An isoleucine on a helix of the target, proteasome assembly chaperone 3 from Pichia, lay at the centre of the binding site, amid other aliphatic residues and a charged rim. The starting design, a 90-residue minibinder, covered it with two helices. All structures and binding outcomes described here were computed, not measured.

Target sequence: MNSYLKTQTITTTLEPPTGDKFQLAAILPLVKPTRESTNDIPITLHLSKVGADTPLGCYVYSIYDNKNKEVYQTLLNNGEETLVDLTKKIGLLVSKKYGIPTYVSMSGSWSLEDLISTVKLIVDFIDESY

Starting design: MFIVKIEAPGKKNDKRVKRLVRLIKLFFKVFGIKLEKIRIVRGGKSSIDAKFPSPDEDDLPYKIDIFAAFLSSDSNELVEEVIIDVEDED

Predicted structure:
């Protein structure tokens, strides 16, 4: 039935040990991306700490260049300046880890202290989805 | 065992240095890395030594990348240089 589908969409709530829980909406490739299978369907992550009415804060597109081992990033939405650094860092880390492009958006109130736990939870979630 | 040496401007009681120390402790707690010591050098600069556990951890390169990304957020204001060394016993 779903032989033409290339992605799955998962919505979940993640609870860090030291911060407020947050909602994650993820669009993941059906086949786990690896550096050898370079390219194709990106990972898309939407993170929100305050529910459905939260305005879109920041949205970043990241591309991993496997030849130079660098990540190139473009702001797609620059609404909340205080979230730009955090959103870029999540995009950079996920793109580099899996060798693929990513779309990452964040809305709500986030701090640098949140980054550490959030990245671990997201990576664990992605790995456990396969 | 890895030793991470961090040099940061400012005095030991500077709120920014205290925040950096708190963030380093949080990182080690979240990723399950035993923090053996943090040393802050007096005299106008702060130096923070943090030891990583054994290098046989599977995800160590990724954890180092997260650590560097987190530090680069603070390095515009606090950390002038980050040196990551790998040592077996110290």
């Amino acid at each position: 039935m779903n032989s033409y589908l290339k992605t799955q969409t998962i919505t979940t709530t993640l609870e860090p040990p030291t911060g407020d829980k947050f909602q994650l909406a993820a669009i993941l490739p059906l086949v786990k991306p690896t550096r050898e299978s370079t390219n194709d369907i990106p990972i898309t992550l939407h993170l929100s700490k305050v529910g459905a009415d939260t305005p879109l804060g920041c949205y970043v597109y990241s591309i991993y260049d496997n030849k130079n081992k660098e990540v190139y990033q473009t702001l797609l939405n620059n609404g909340e300046e205080t979230l730009v650094d955090l959103t870029k860092k999540i995009g950079l880390l996920v793109s580099k880890k899996y060798g693929i492009p990513t779309y990452v958006s964040m809305s709500g109130s986030w701090s640098l202290e949140d980054l550490i736990s959030t990245v671990k939870l997201i990576v664990d979630f992605i790995d456990e989805s396969y | 065992m890895f030793i991470v040496k961090i040099e940061a401007p400012g005095k030991k009681n500077d709120k920014r240095v205290k925040r950096l120390v708190r963030l380093i402790k949080l990182f080690f707690k979240v990723f399950g890395i035993k923090l053996e010591k943090i040393r802050i050098v007096r005299g106008g600069k702060s130096s923070i030594d943090a030891k990583f556990p054994s290098p046989d951890e599977d995800d160590l390169p990724y954890k180092i990348d997260i650590f560097a990304a987190f530090l680069s957020s603070d390095s515009n204001e606090l950390v002038e240089e980050v040196i990551i060394d790998v040592e077996d016993e110290d």

Each step mutated the running best, initially the starting design, and was compared with it.

## Step 1: L26Y/F70I

Binder Leu26 and Phe70 both rested on the target's central Ile116, also touching Glu113 and Leu112, respectively. Predicted binding was improved, and both mutations were kept. Each new side chain retained only Ile116, while binder Asp59 gained a salt bridge to target Lys97. The pair may have reseated the helices, but neither mutation was isolated.

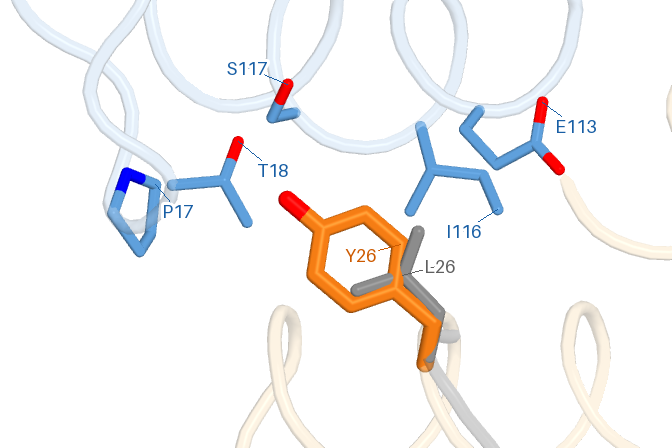
L26Y near target Thr18, Glu113 and Ile116, with the old side chain gray, the new one orange and target residues blue. In every panel, a dashed line is a polar contact in that particular model; the description keeps to bonds found in a majority of the models.

## Step 2: P61E/A68E

Neither Pro61 nor Ala68 of the binder had a stable target contact. The calculation favored the pair, which joined the running best. Glu61 formed salt bridges with target Arg35 and Lys96, and binder Asp58 also paired with Arg35, although some other polar contacts disappeared. Glu68 made no contact. Acidic side chains probably suited this basic edge.

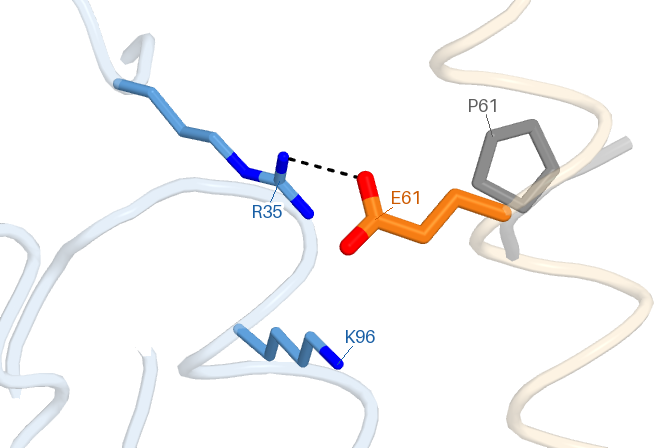
P61E with target Arg35 and Lys96.

## Step 3: P53S/D74K/S75N

Binder loop residues Pro53, Asp74 and Ser75 had no lasting hold on the target. Predicted binding was reduced, and the mutations were dropped. Lys74 only grazed target Asp85, and Asn75 brushed Thr82. The contacts did not explain the decline, though losing proline might have loosened its loop.

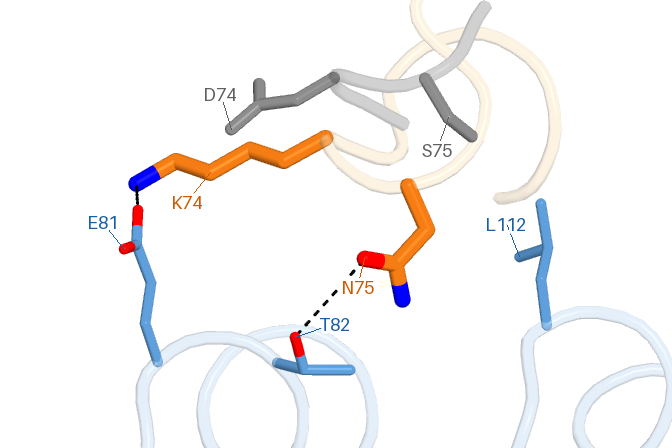
D74K/S75N near target Glu81, Thr82 and Leu112.

## Step 4: R22M/L23H/A69F

Binder Arg22 paired with target Glu113, Leu23 lay against Leu112 and Glu113, and Ala69 met Lys89. The set was predicted to impair binding severely and was discarded. His23 hydrogen-bonded to Glu113, but the salt bridges from binder positions 19 and 22 vanished. Phe69 reached target Leu112 and Leu115. Lost charge pairing or crowding could have been responsible.

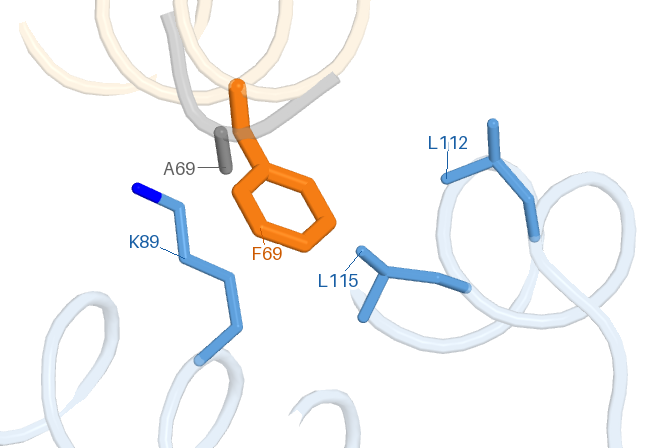
A69F with target Lys89, Leu112 and Leu115.

## Step 5: L20V/S75N

Binder Leu20 and Ser75 lay outside the interface. Predicted binding was weaker, so the running best stood. Neither replacement engaged the target, but binder Asp74 moved close to target Asp85, suggesting repulsion between the carboxylates.

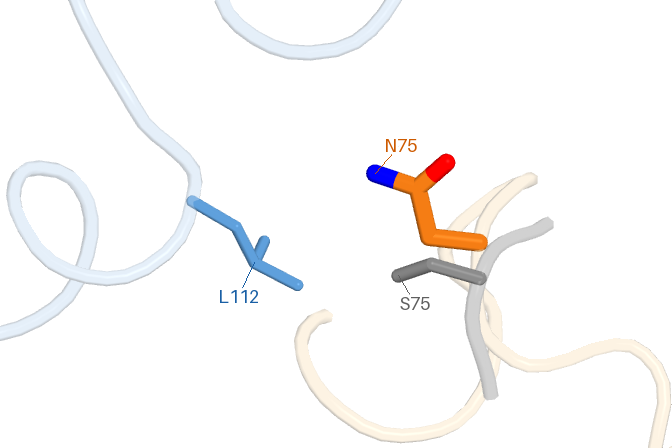
S75N near target Leu112.

## Step 6: P55S/Y62L

Binder Pro55 made no target contact, whereas Tyr62 spanned Lys97, Val119 and Val123. The pair was strongly disfavored by the calculation and set aside. Leu62 reached only Val123, and binder Asp58 lost target Arg35. Leucine probably covered less of the patch than the ring had.

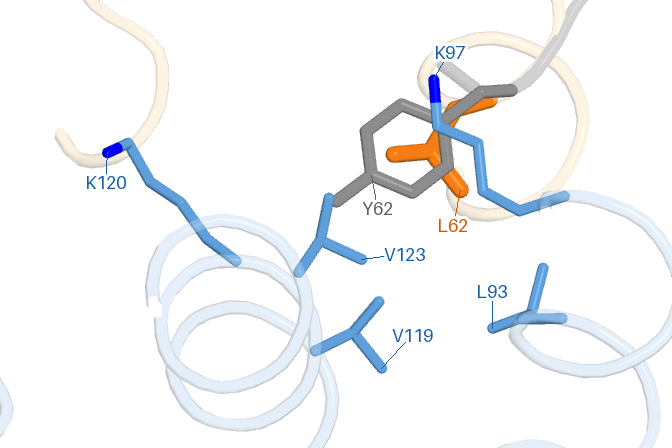
Y62L with target Lys97, Val119 and Val123.

## Step 7: F31L/S73L

Binder Phe31 leaned on target Lys120, and Ser73 on Leu112. The mutations were expected to reduce affinity and were not kept. Leu31 retained Lys120, while Leu73 added Asp85, Leu86 and Lys89. Binder Leu23 lost target Leu112, and Ala69 lost its backbone hydrogen bond to Lys89, so the added bulk may have displaced existing contacts.

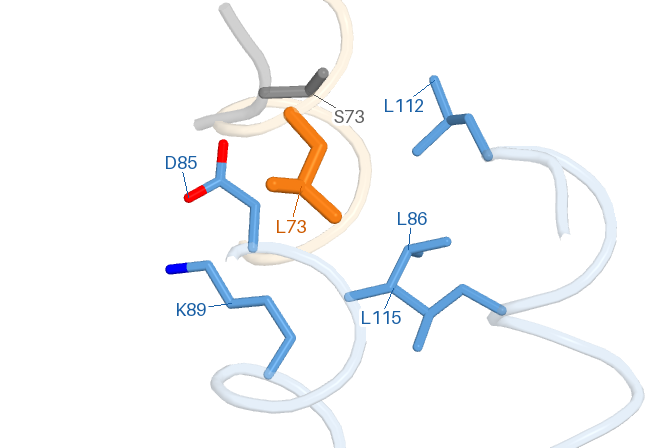
S73L with target Asp85, Leu86, Lys89 and Leu112.

## Step 8: F27L/F31H/A69M

Binder Phe27 touched target Ile116, Phe31 touched Lys120, and Ala69 sat against Lys89. Predicted binding was reduced, and none was retained. Leu27 and His31 kept their partners, with His31 also hydrogen-bonding to the Ile116 backbone. Met69 reached target Leu92 and Leu93 but lost the hydrogen bond to Lys89. The additions perhaps failed to compensate for removing both phenyl rings.

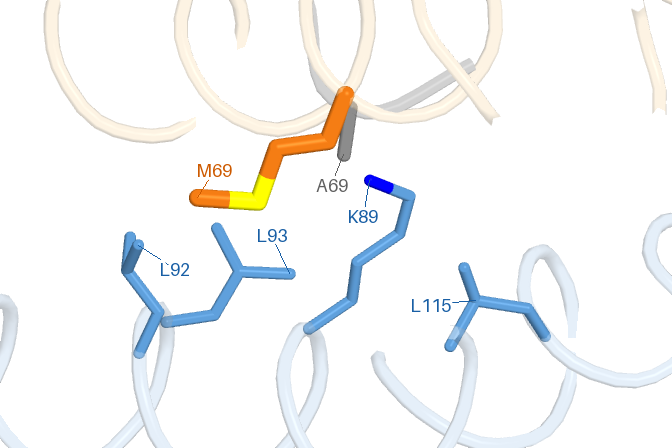
A69M with target Lys89, Leu92 and Leu93.

## Step 9: A69R/N76H

Binder Ala69 contacted target Lys89, partly through a backbone hydrogen bond, while Asn76 had no steady partner. The calculation disfavored the pair, leaving the running best in place. Arg69 preserved that bond and extended to target Leu92 and Leu93, and His76 stayed clear. Positive charge beside a lysine may have hurt, although every larger residue tried at position 69 accompanied a decline.

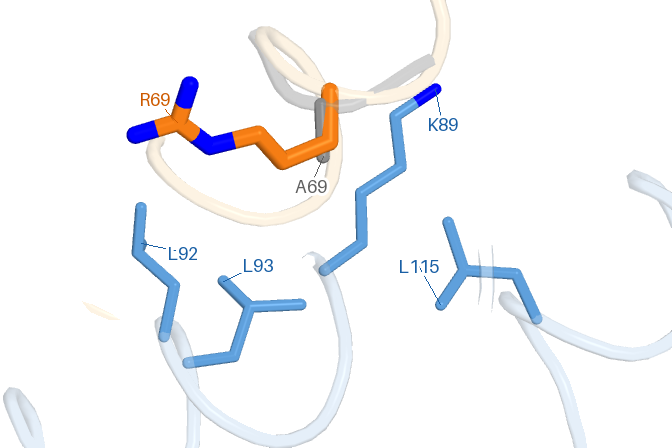
A69R with target Lys89, Leu92 and Leu93.

## Step 10: R16K/Y62F

Binder Arg16 was not engaged, and Tyr62 covered target Lys97, Val119 and Val123. Predicted binding was weaker, and both mutations were dropped. Phe62 kept the same partners and Lys16 found none, but binder Ala69 lost its hydrogen bond to target Lys89. The tyrosine hydroxyl may have mattered, though the contacts did not show how.

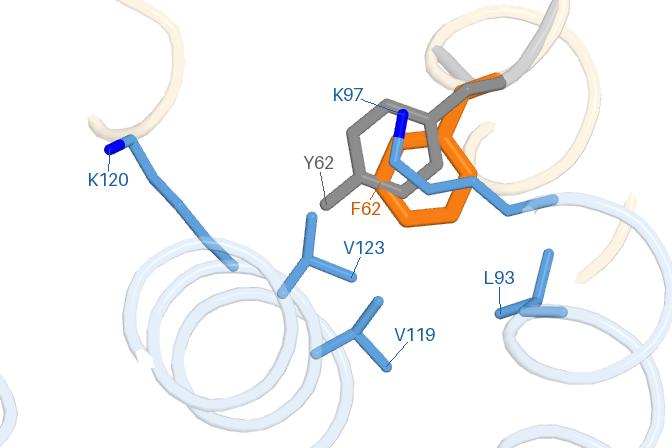
Y62F with target Lys97, Val119 and Val123.

## Step 11: R19K/S73Y

Binder Arg19 formed a salt bridge with target Glu113, and Ser73 touched Leu112. The pair was predicted to impair binding and was rejected. Lys19 failed to maintain the bridge, while Tyr73 spread onto target Asp85, Leu86 and Lys89. As with leucine, wider contact at position 73 apparently did not offset losses elsewhere.

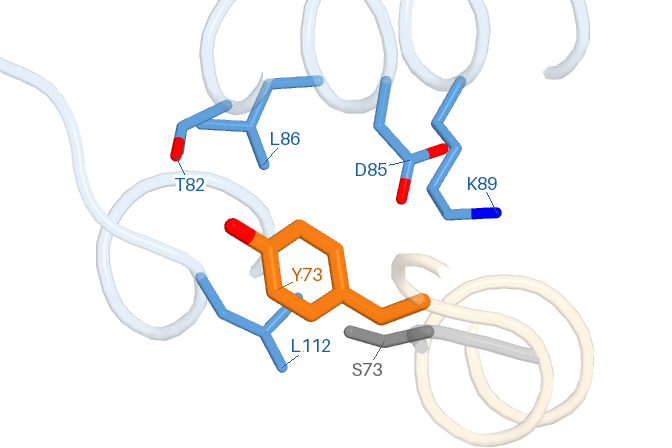
S73Y with target Asp85, Leu86, Lys89 and Leu112.

## Step 12: G10M/D74K/S75N

Binder Gly10, in a strand, and loop residues Asp74 and Ser75 had no persistent target contacts. The set was expected to enhance affinity and entered the running best. Only Lys74 approached the target, skimming Asp85, where the charge reversal may have helped. However, the same loop mutations had been disfavored alongside P53S, so the distant mutations probably mattered in ways the contacts did not reveal.

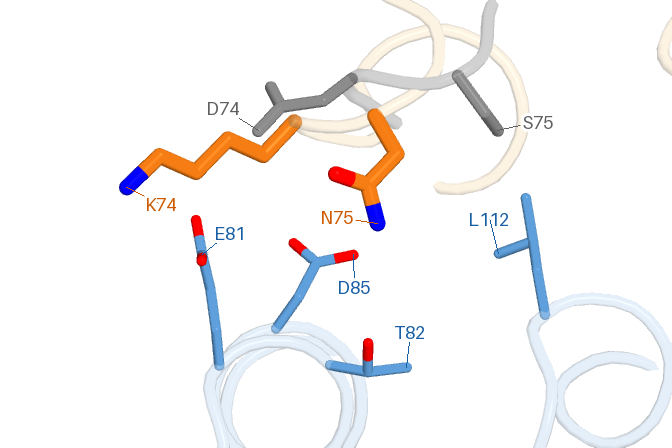
D74K/S75N near target Thr82, Asp85 and Leu112.

## Step 13: I66L/N76E/I83E

Binder Ile66 sat against target Leu93 and Val119, Asn76 skirted Leu112, and Ile83 was away from the interface. Predicted binding was essentially unchanged, and the mutations were not adopted. Leu66 kept the same partners and neither glutamate gained one, suggesting that this hydrophobic spot tolerated either isomer.

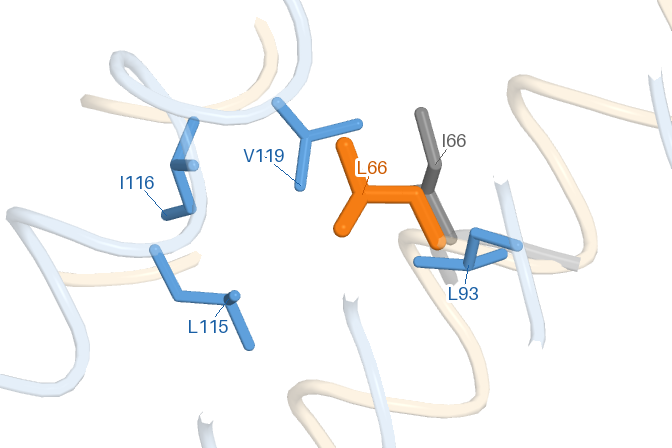
I66L with target Leu93 and Val119.

## Step 14: F27L/L60M/I66L

Binder Phe27 rested on target Ile116, Ile66 met Leu93 and Val119, and Leu60 made no target contact. Predicted binding was much weaker, so the running best remained. All three positions kept their previous contact patterns. Because I66L had appeared tolerated, the lost ring at position 27 or the change at 60 was the likelier cause.

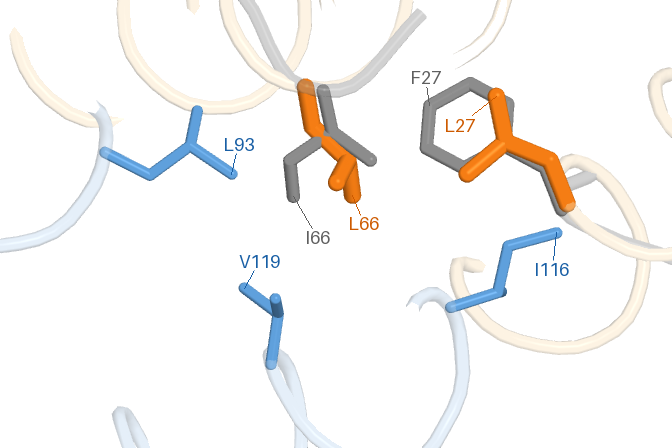
F27L/I66L with target Leu93, Ile116 and Val119.

## Step 15: V21A/Y62L

Binder Val21 did not reach the target, while Tyr62 lay across Lys97, Val119 and Val123. The calculation disfavored this pair, which was discarded. Leu62 touched Leu93, Lys97 and Val123 but again missed Val119, consistent with a poorer fit than tyrosine.

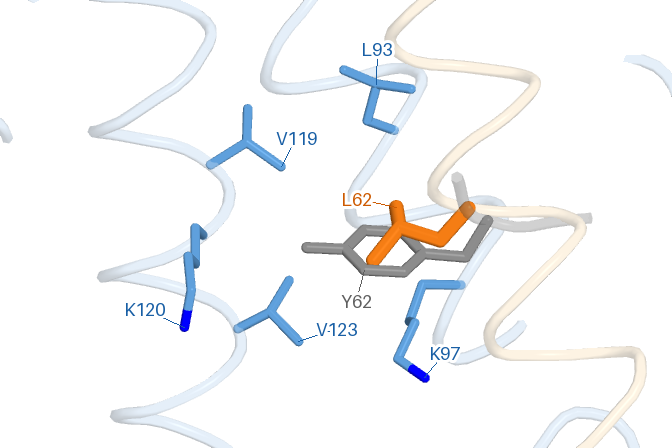
Y62L with target Leu93, Lys97, Val119 and Val123.

## Step 16: Y26L/F27M/V30S

Binder Tyr26, Phe27 and Val30 surrounded target Ile116. Tyr26 by now also hydrogen-bonded to Thr18, and Val30 touched Lys120. Predicted binding was sharply reduced, and the set was dropped. Met27 stayed on Ile116, but Leu26 retained neither partner, meeting Glu113 instead, and Ser30 made only glancing contacts. Uncovering the hydrophobic centre was the likely cost.

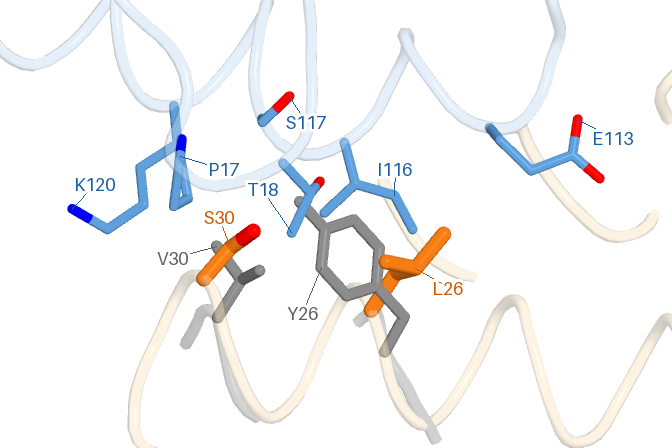
Y26L/V30S near target Thr18, Glu113, Ile116 and Lys120.

## Step 17: F31Y/Y62E

Binder Phe31 lay along target Lys120, and Tyr62 bridged Lys97, Val119 and Val123. The pair was predicted to impair binding greatly and was not kept. Tyr31 added a hydrogen bond to the Lys120 backbone. Glu62 formed a salt bridge with Lys97 but abandoned both valines, a loss that the polar gains probably could not repay.

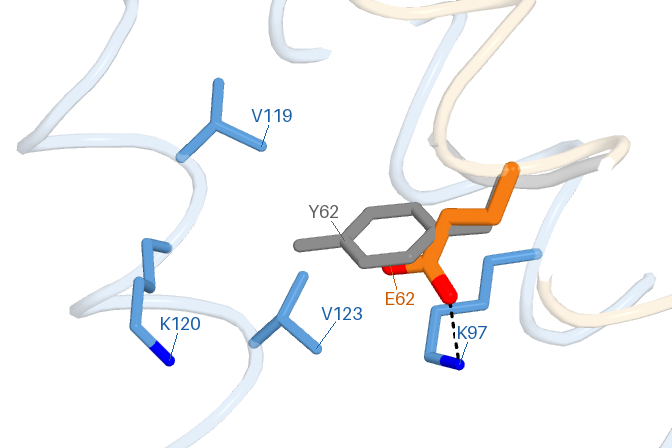
Y62E with target Lys97, Val119 and Val123.

## The resulting design

The overall best came from step 12 and carried G10M/L26Y/P61E/A68E/F70I/D74K/S75N. Its predicted binding was much stronger than that of the starting design, and its interface was modelled with confidence.

Final design: MFIVKIEAPMKKNDKRVKRLVRLIKYFFKVFGIKLEKIRIVRGGKSSIDAKFPSPDEDDLEYKIDIFEAILSSKNNELVEEVIIDVEDED

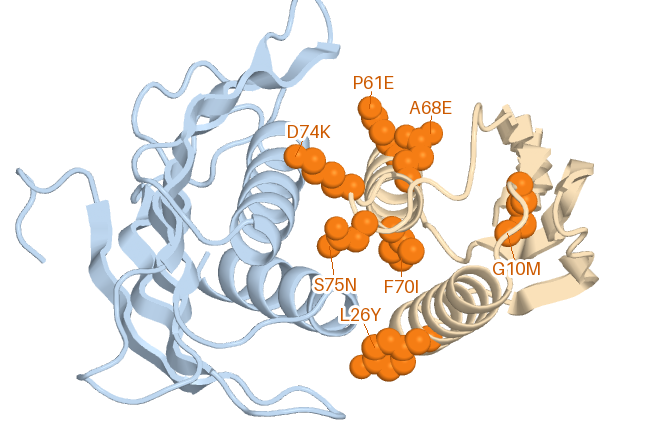
The whole final complex, with the target pale blue, the binder pale orange and side chains that differ from the start as orange spheres.

The predictions favored hydrophobic cover over target Ile116 from binder Tyr26, Phe27, Val30 and Ile70, with Leu23 on Leu112 and Phe31 along Lys120. Target Leu93 and Val119 accepted isoleucine or leucine at binder position 66, while the Lys97, Val119 and Val123 patch was best served by Tyr62. At the rim, the calculation favored complementary charges: binder Arg19 against target Glu113, Glu61 against Arg35 and Lys96, and Asp65 against Lys96.

The disfavored designs suggested avoiding bulk at binder positions 69 and 73, smaller or polar replacements over the hydrophobic centre, and loss of the salt bridges to target Glu113. Because mutations always came in groups, these preferences remained inferences.